Designing a minibinder against a DUF1703 protein

The binder covers a largely helical surface on a protein containing DUF1703. Aromatic and aliphatic side chains fill the middle of this surface, with a proline-bearing loop on one side and charged residues on the other. The binder has 69 residues arranged in three helices.

Target sequence: MMQRFVNHTDLPRLFSDYWELYISQLPEAIFSQVNENFYRTTFFELCSRHISKWFTWNMERSYPKGRTDLEFVGKYNEKHAGLRIVIEFKYFSNTKFKAFKCKTDDFHLQENDALQLKKYIADIKKEWPRATIEPYLIYCFGNQGFKIFSIV

Starting binder: MADEVIRLLREIRRLLEAKDEAEDEGDEEAIERLERGLRSVLRELKKVFPKAGASPSEAERFFAIVAAF

Modelled complex:
Amino acid sequence: MMQRFVNHTDLPRLFSDYWELYISQLPEAIFSQVNENFYRTTFFELCSRHISKWFTWNMERSYPKGRTDLEFVGKYNEKHAGLRIVIEFKYFSNTKFKAFKCKTDDFHLQENDALQLKKYIADIKKEWPRATIEPYLIYCFGNQGFKIFSIV
Amino acid sequence: MADEVIRLLREIRRLLEAKDEAEDEGDEEAIERLERGLRSVLRELKKVFPKAGASPSEAERFFAIVAAF
């Protein structure tokens, strides 16, 4: 699980494991009270001790064009040096998701969300021009499901 | 409610990490103190979860899930 991520950096698989082992086990009632920060923070807290040897991290780091939600940054002189995984979370409540009248697999990337993340990517490239950036946008639909987009 | 769950999750992680270190050093007093802290956090979870309509046994399950990560 965590060792696989350290070896192969498959963020979608890591998030899927987090969802299955943690989010899907929580009582539905809690999800009337959560927000984006709930997913961002609990995902980080559950993963951090297992990756801290190879990664540093930024949470809510400010850039000229805005603020990123979560970044995992490969440590200098470790196996992922130069890698920067950039993660943006978007949240919809269970009620709001039901109003979409679609399944998670049918949910489409929202263009303004992708444009926002692309602005952060451009700022990161200016500061770190040799970095390999793996940007992800994760939509969390209460406890009903999630959908991950790799932004290119 | 979400903020309280996040705070308690962070505390569980902090205490477990400190307990791992204390076990590696053989510091029995620290281990005992940290176990008391973990029991106290579980007690707090059992108060928080009913506010969202969950049961104390669901709080125990949450604690176990977090501790297993």
């Amino acid at each position: 699980m965590m060792q696989r991520f350290v070896n192969h950096t498959d963020l979608p698989r890591l998030f899927s494991d987090y969802w299955e082992l943690y989010i899907s086990q929580l009582p539905e009632a809690i999800f009337s009270q959560v927000n984006e920060n709930f997913y961002r923070t609990t995902f980080f807290e559950l993963c951090s001790r297992h990756i801290s040897k190879w990664f540093t991290w930024n949470m809510e780091r400010s850039y000229p064009k805005g603020r990123t939600d979560l970044e995992f940054v490969g440590k200098y002189n470790e196996k992922h040096a130069g890698l920067r995984i950039v993660i943006e979370f978007k949240y919809f409540s269970n009620t709001k998701f039901k109003a979409f009248k679609c399944k998670t697999d049918d949910f489409h990337l929202q263009e303004n969300d992708a444009l926002q993340l692309k602005k952060y990517i451009a700022d990161i490239k200016k500061e770190w021009p040799r970095a390999t950036i793996e940007p992800y946008l994760i939509y969390c639909f209460g406890n009903q499901g999630f959908k991950i987009f790799s932004i290119v | 409610m979400a903020d309280e769950v996040i705070r308690l999750l962070r505390e569980i992680r902090r205490l477990l990490e400190a307990k791992d270190e204390a076990e590696d050093e053989g510091d029995e007093e620290a281990i005992e103190r940290l176990e008391r802290g973990l029991r106290s956090v579980l007690r707090e979870l059992k108060k928080v979860f009913p506010k969202a309509g969950a049961s104390p046994s669901e709080a125990e399950r949450f604690f176990a899930i977090v501790a297993a990560f």

All structures here are computed, and each effect on binding is a judgement drawn from the modelled interface, with nothing measured. Each design alters binder residues in the working design, meaning the best one so far, and is compared with it.

The first design changes Leu9 to Val and Phe49 to His, and is predicted to weaken binding greatly. Leu9, in the first helix, lies against the target's Tyr22, Thr42 and Glu45, while Phe49, in the second, covers its Pro27 and Ile30. The variant cannot be placed reliably. Valine is shorter and histidine more polar, so either could cost nonpolar contact.

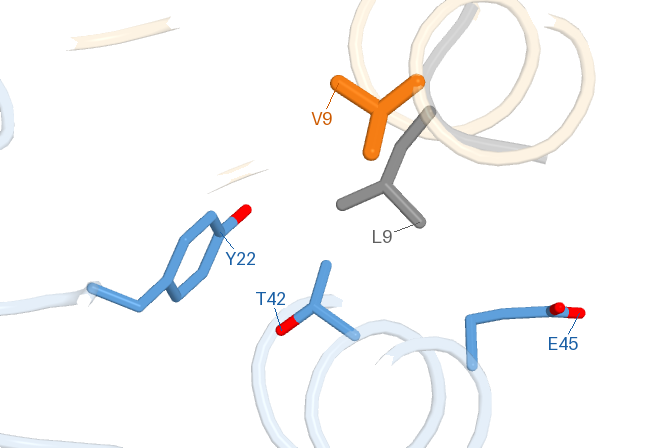
Leu9 to Val, overlaid on the earlier pose near target Tyr22, Thr42 and Glu45, with the old side chain gray, the new one orange and target residues blue. Only one of the repeated predictions is pictured each time, with dashes for its possible hydrogen bonds; a bond that most other predictions lack is treated as absent in the text.

Changing Glu58 to Gln and Phe62 to Val leaves predicted binding about the same. Both sit in the third helix. Glu58 rests against target Pro27, whereas Gln58 only grazes Ser24 and Gln25. Val62 keeps the phenylalanine's target partners, Tyr22 and Leu26, and adds Gln25. The binder shifts, gaining some contacts near its N-terminus and losing others, and the changes are not kept.

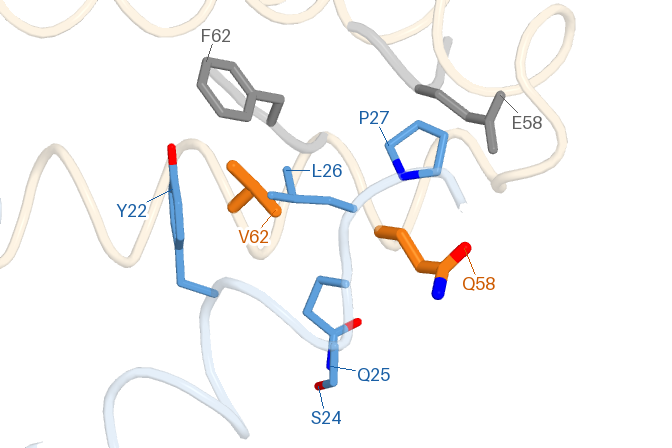
Phe62 to Val and Glu58 to Gln, with target Tyr22, Gln25, Leu26 and Pro27.

With Met1 to Ala and Phe49 to Ile, binding is predicted to weaken. The binder's Met1 reaches target Ile30 and Gln33, close to where Phe49 lies, and the variant's placement is uncertain. Both replacements are nonpolar but smaller, so together they may leave the area around Ile30 poorly covered.

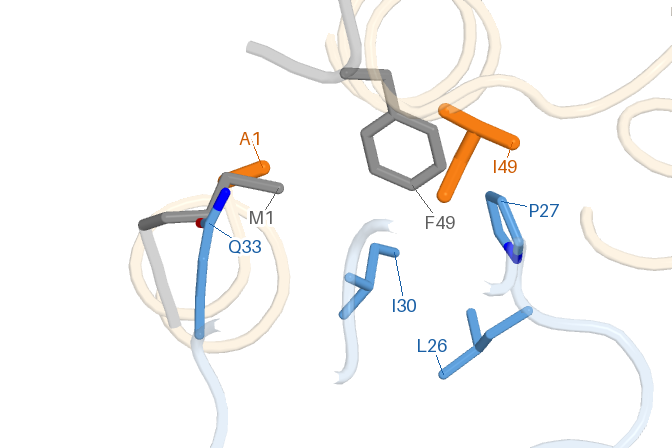
Phe49 to Ile and Met1 to Ala, with target Pro27, Ile30 and Gln33.

Leu9 to Asp, together with Ile65 to Tyr, brings a large predicted weakening. No dependable pose emerges. Aspartate would put a negative charge in a nonpolar contact beside target Glu45, and tyrosine may crowd the spot where Ile65, in the third helix, meets target Tyr22 and Gln25. Either could be responsible.

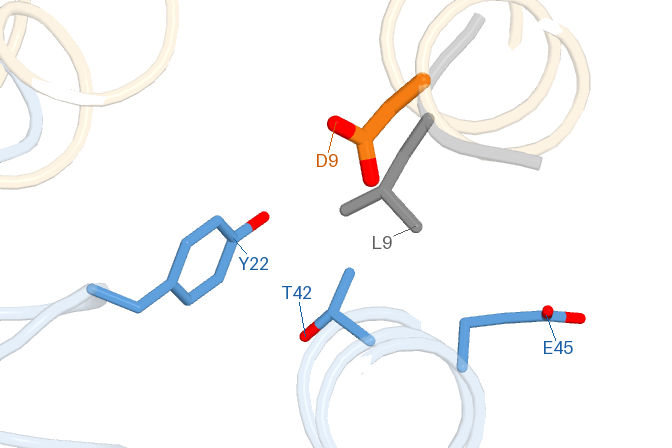
Leu9 to Asp, overlaid on the earlier pose beside target Tyr22, Thr42 and Glu45.

Phe62 to Val on its own is predicted to weaken binding. The model no longer settles on a pose, perhaps because valine replaces little of the ring's contact with target Tyr22 and Leu26. Since the same change is neutral alongside Glu58 to Gln, the glutamine appears to compensate in that pairing.

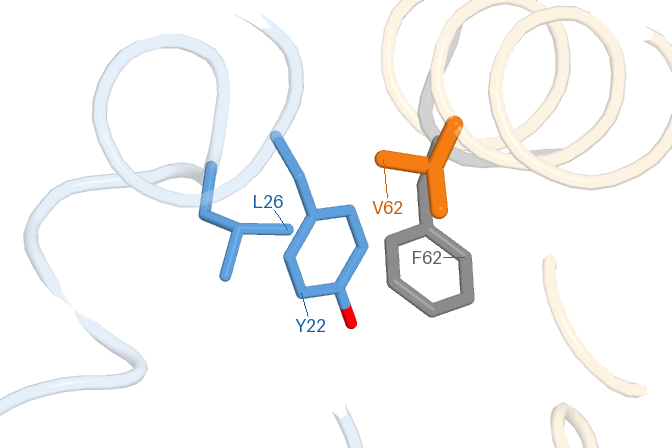
Phe62 to Val, with target Tyr22 and Leu26.

The next design takes Arg13 to Gln and Ala52 to Ser, and predicted binding weakens sharply. Arg13, in the first helix, lies against target Arg49 despite their like charges, and Ala52, in the second, touches target Ile30. Removing the repulsion might seem helpful, but the variant has no trustworthy pose. The arginine's long chain may be useful, or serine may be too polar for its nonpolar neighbour.

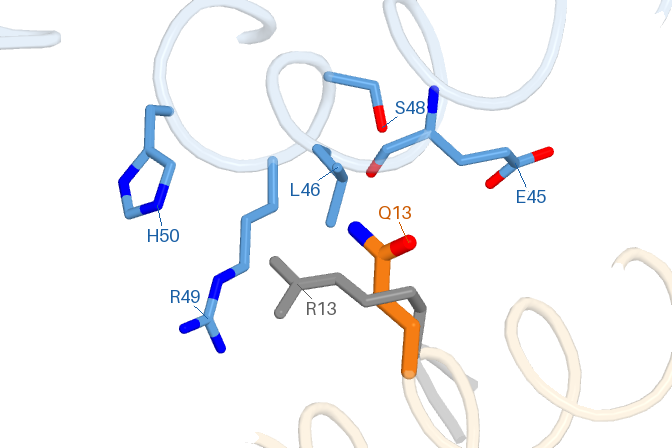
Arg13 to Gln, overlaid on the earlier pose near target Glu45 and Arg49.

Ile6 to Tyr is predicted to weaken binding. The isoleucine fits against Phe38 and Thr41 on a target helix, and with tyrosine the binder's position becomes uncertain. A compact aliphatic side chain probably suits this meeting of helices better than a long ring with a polar tip.

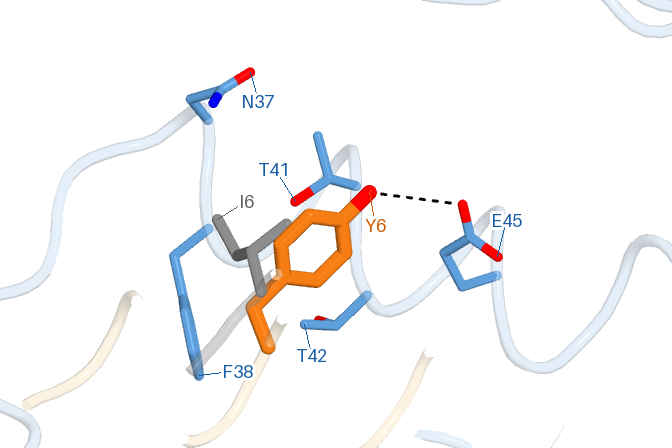
Ile6 to Tyr, with target Phe38, Thr41 and Thr42.

Phe62 to His is predicted to strengthen binding. Histidine keeps the contacts with target Tyr22 and Leu26 and adds a hydrogen bond to Tyr22. Unlike valine it preserves a flat ring, and unlike phenylalanine it can pair with a polar group, which plausibly explains the gain. This becomes the working design.

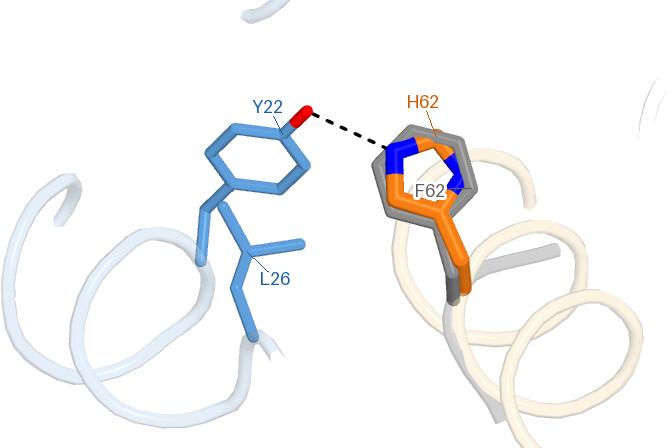
Phe62 to His, with target Tyr22 and Leu26.

Leu34 to Ser and Ala64 to Lys together also strengthen predicted binding. These positions, in the second and third helices, have no consistent contact with the target before or after. Both become more polar, but the interface does not explain the gain. Both changes are carried forward.

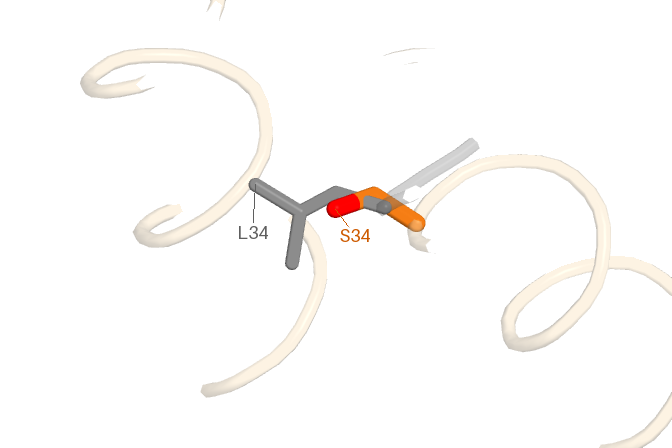
Leu34 to Ser, with no target residue near enough to show.

Lys19 to His makes no appreciable difference to predicted binding. Neither side chain at this first-helix position engages the target, so there is little to gain or lose, and Lys19 stays.

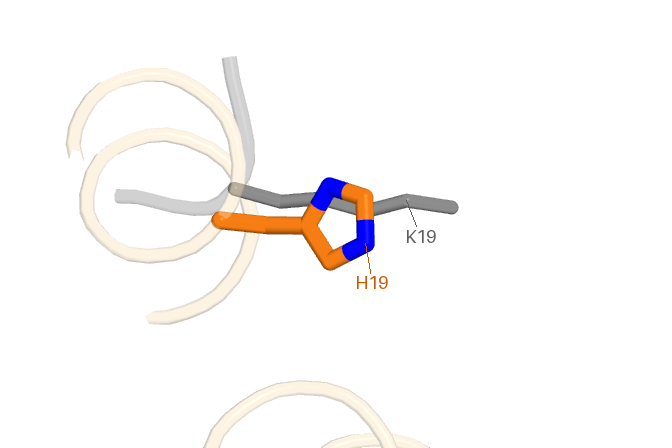
Lys19 to His, with no target residue in range.

When Arg10 goes to Lys and Val66 to Ile, the computed binding weakens. Arg10 forms a salt bridge with target Glu45, and lysine still touches that residue but loses the bridge. Ile66, in the third helix, meets target Tyr22 as valine does, while the binder's Arg13 leaves target Arg49. The lost bridge is a plausible cause, as arginine's broad charged group pairs well with a carboxylate, but the changes are not separated.

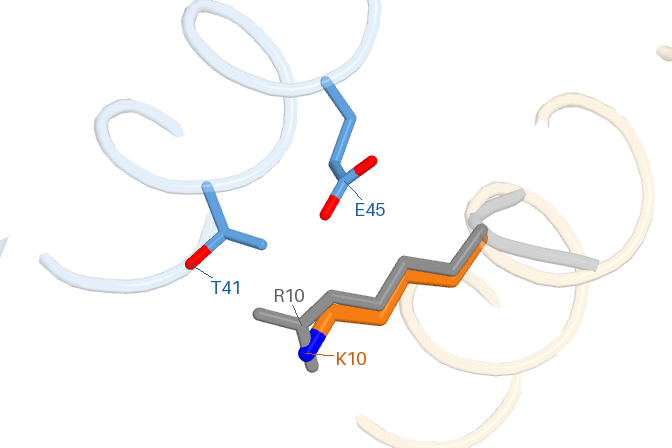
Arg10 to Lys, with target Thr41 and Glu45.

Ile6 to His with Lys51 to Phe is predicted to weaken binding severely. Lys51, in the second helix, only brushes target Gln33, whereas Ile6 sits against Phe38 and Thr41. The variant cannot be positioned with confidence. As with tyrosine, a ring bearing polar atoms may fit position 6 poorly, though Phe51 could contribute.

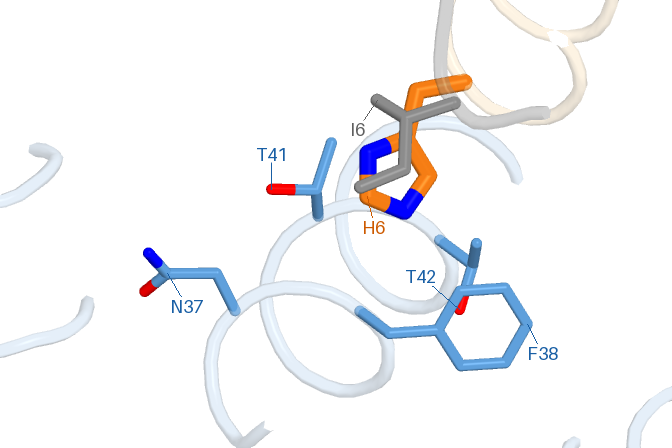
Ile6 to His, with target Phe38, Thr41 and Thr42.

Combining Leu9 to Ile with Val66 to Ile gives a large predicted loss of binding. In the working design Leu9 reaches target Tyr22, Thr42, Glu45 and Leu46, but isoleucine retains only Thr42. Position 66 meanwhile trades target Tyr22 for Leu46. Isoleucine branches nearer the backbone than leucine, so shape seems to matter as well as hydrophobicity, although Ile66 may share the blame.

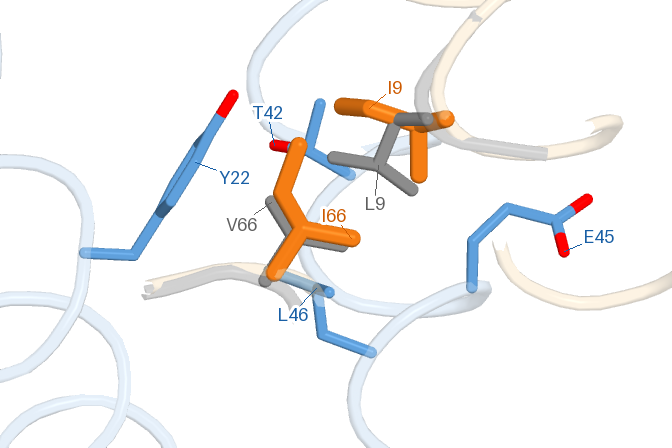
Leu9 to Ile and Val66 to Ile, with target Tyr22, Thr42, Glu45 and Leu46.

Arg13 to Tyr and Ala54 to Pro are predicted to weaken binding markedly. Arg13 lies beside target Arg49, and Ala54, in the loop before the third helix, touches target Pro27. No reliable pose remains. Tyrosine lacks arginine's charge and flexibility, and proline could distort the loop, so the cause is unresolved.

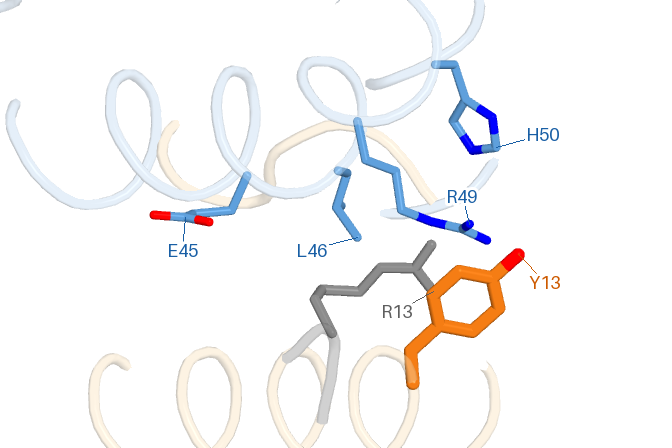
Arg13 to Tyr, overlaid on the earlier pose near target Glu45, Leu46 and Arg49.

Changing Ala52 to Thr and Arg61 to Asn weakens binding in the prediction. Position 52 moves from target Ile30 to Ala29. Arg61, in the third helix, lies along target Gln25 and hydrogen-bonds to its side chain and backbone, whereas the shorter asparagine makes no lasting contact. Losing those bonds is a likely cost, though the threonine may also matter.

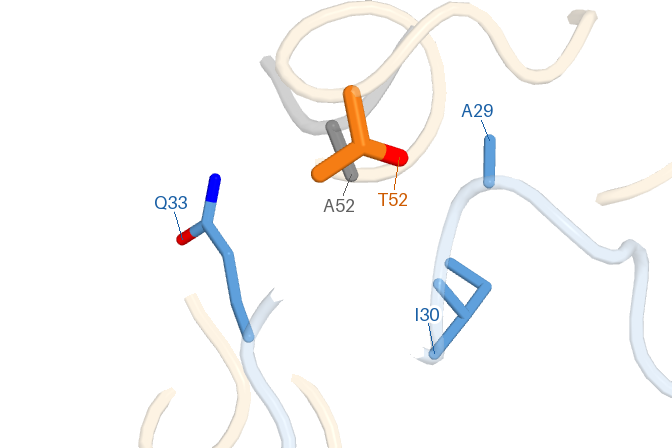
Ala52 to Thr, with target Ala29, Ile30 and Gln33.

Glu11 to Arg is predicted to weaken binding. Neither residue contacts the target, yet the first helix's other contacts rearrange. Arg13 leaves target Arg49 for a salt bridge with Glu45, Leu9 loses target Glu45, and the binder's Met1 gains a backbone hydrogen bond to target Gln33. These mixed shifts do not explain the loss. Reversing the charge may disturb the helix itself, which is already rich in arginine.

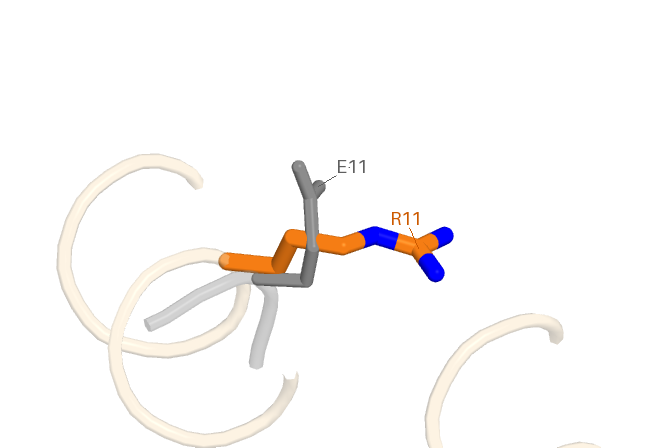
Glu11 to Arg, with no target residue close enough to draw.

With Glu58 to Arg and Ala67 to Leu, binding is predicted to strengthen. Arg58 keeps the contact with target Pro27 and adds hydrogen bonds to the backbone of Gln25 and Leu26. Arginine can donate to backbone carbonyls where glutamate cannot, a plausible source of the gain. Position 67 stays off the target, but an indirect contribution cannot be excluded. Elsewhere the binder's N-terminus gains contact with target Gln33 and Phe38, while Ile6 loses target Thr41 and Leu9 loses Tyr22. Both changes enter the working design.

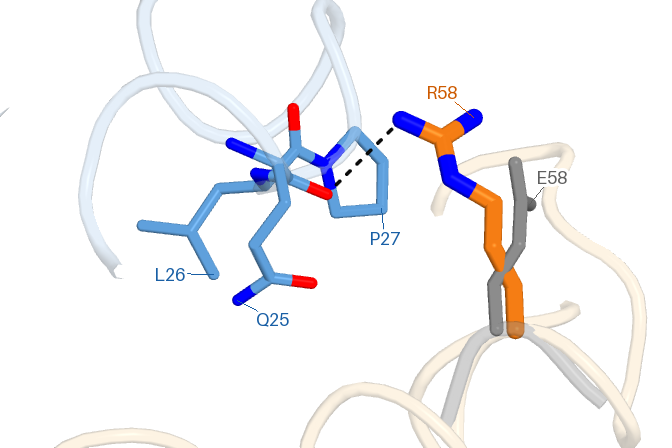
Glu58 to Arg, with the old binder overlaid on the new pose beside target Gln25, Leu26 and Pro27.

Asp24 to Glu leaves predicted binding essentially unchanged. It preserves the charge at a first-helix position that does not engage the target. Leu9 regains target Tyr22 without evident benefit, and the change is not kept.

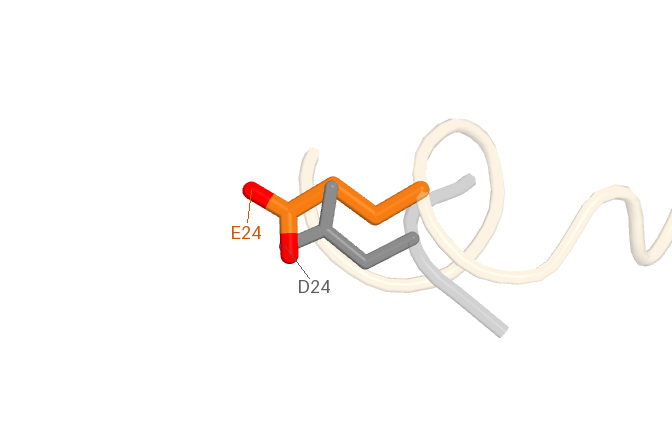
Asp24 to Glu, with no target residue nearby to show.

The best design overall therefore carries Leu34 to Ser, Glu58 to Arg, Phe62 to His, Ala64 to Lys and Ala67 to Leu. Its interface is modelled with confidence, and it is predicted to bind far more strongly than the starting binder.

Final binder: MADEVIRLLREIRRLLEAKDEAEDEGDEEAIERSERGLRSVLRELKKVFPKAGASPSRAERHFKIVLAF

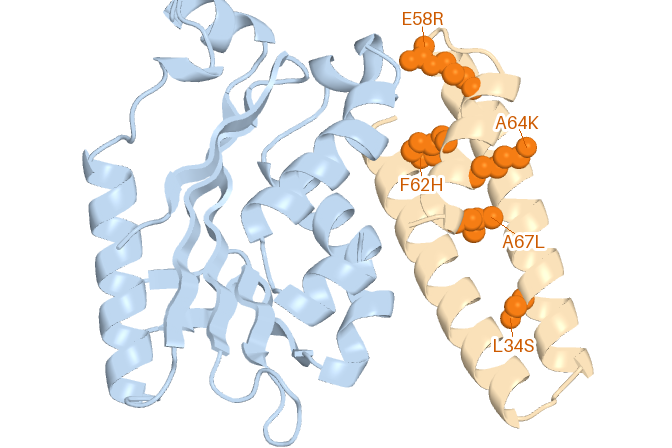
The final complex, with the target pale blue, the binder pale orange and side chains that differ from the start as orange spheres.

The predictions favor a nonpolar centre with well-placed polar groups around it. On the binder's first helix, they favor isoleucine at 6 against target Phe38 and leucine at 9 against Thr42, Glu45 and Leu46. Arginines at 10 and 13 both form salt bridges with target Glu45 in the final model, and the binder's Asp20 pairs with target Arg49. The binder's Phe49, Ala52 and Ala54 surround target Pro27, while its Val66 and Phe69 cover target Tyr22 and Leu46.

Along the target's Tyr22 to Pro27 stretch, the predictions favor side chains that combine close packing with hydrogen bonding: arginine at 58, the retained arginine at 61, and histidine at 62, whose hydrogen bond goes to target Gln25 in the final model. They disfavor tyrosine at 6, valine alone at 62 and arginine at 11. With less certainty, because the changes come in pairs, they also argue against shorter, charged or differently branched residues at 9, smaller side chains at 49, hydroxyl-bearing ones at 52, and giving up the arginines at 10, 13 and 61.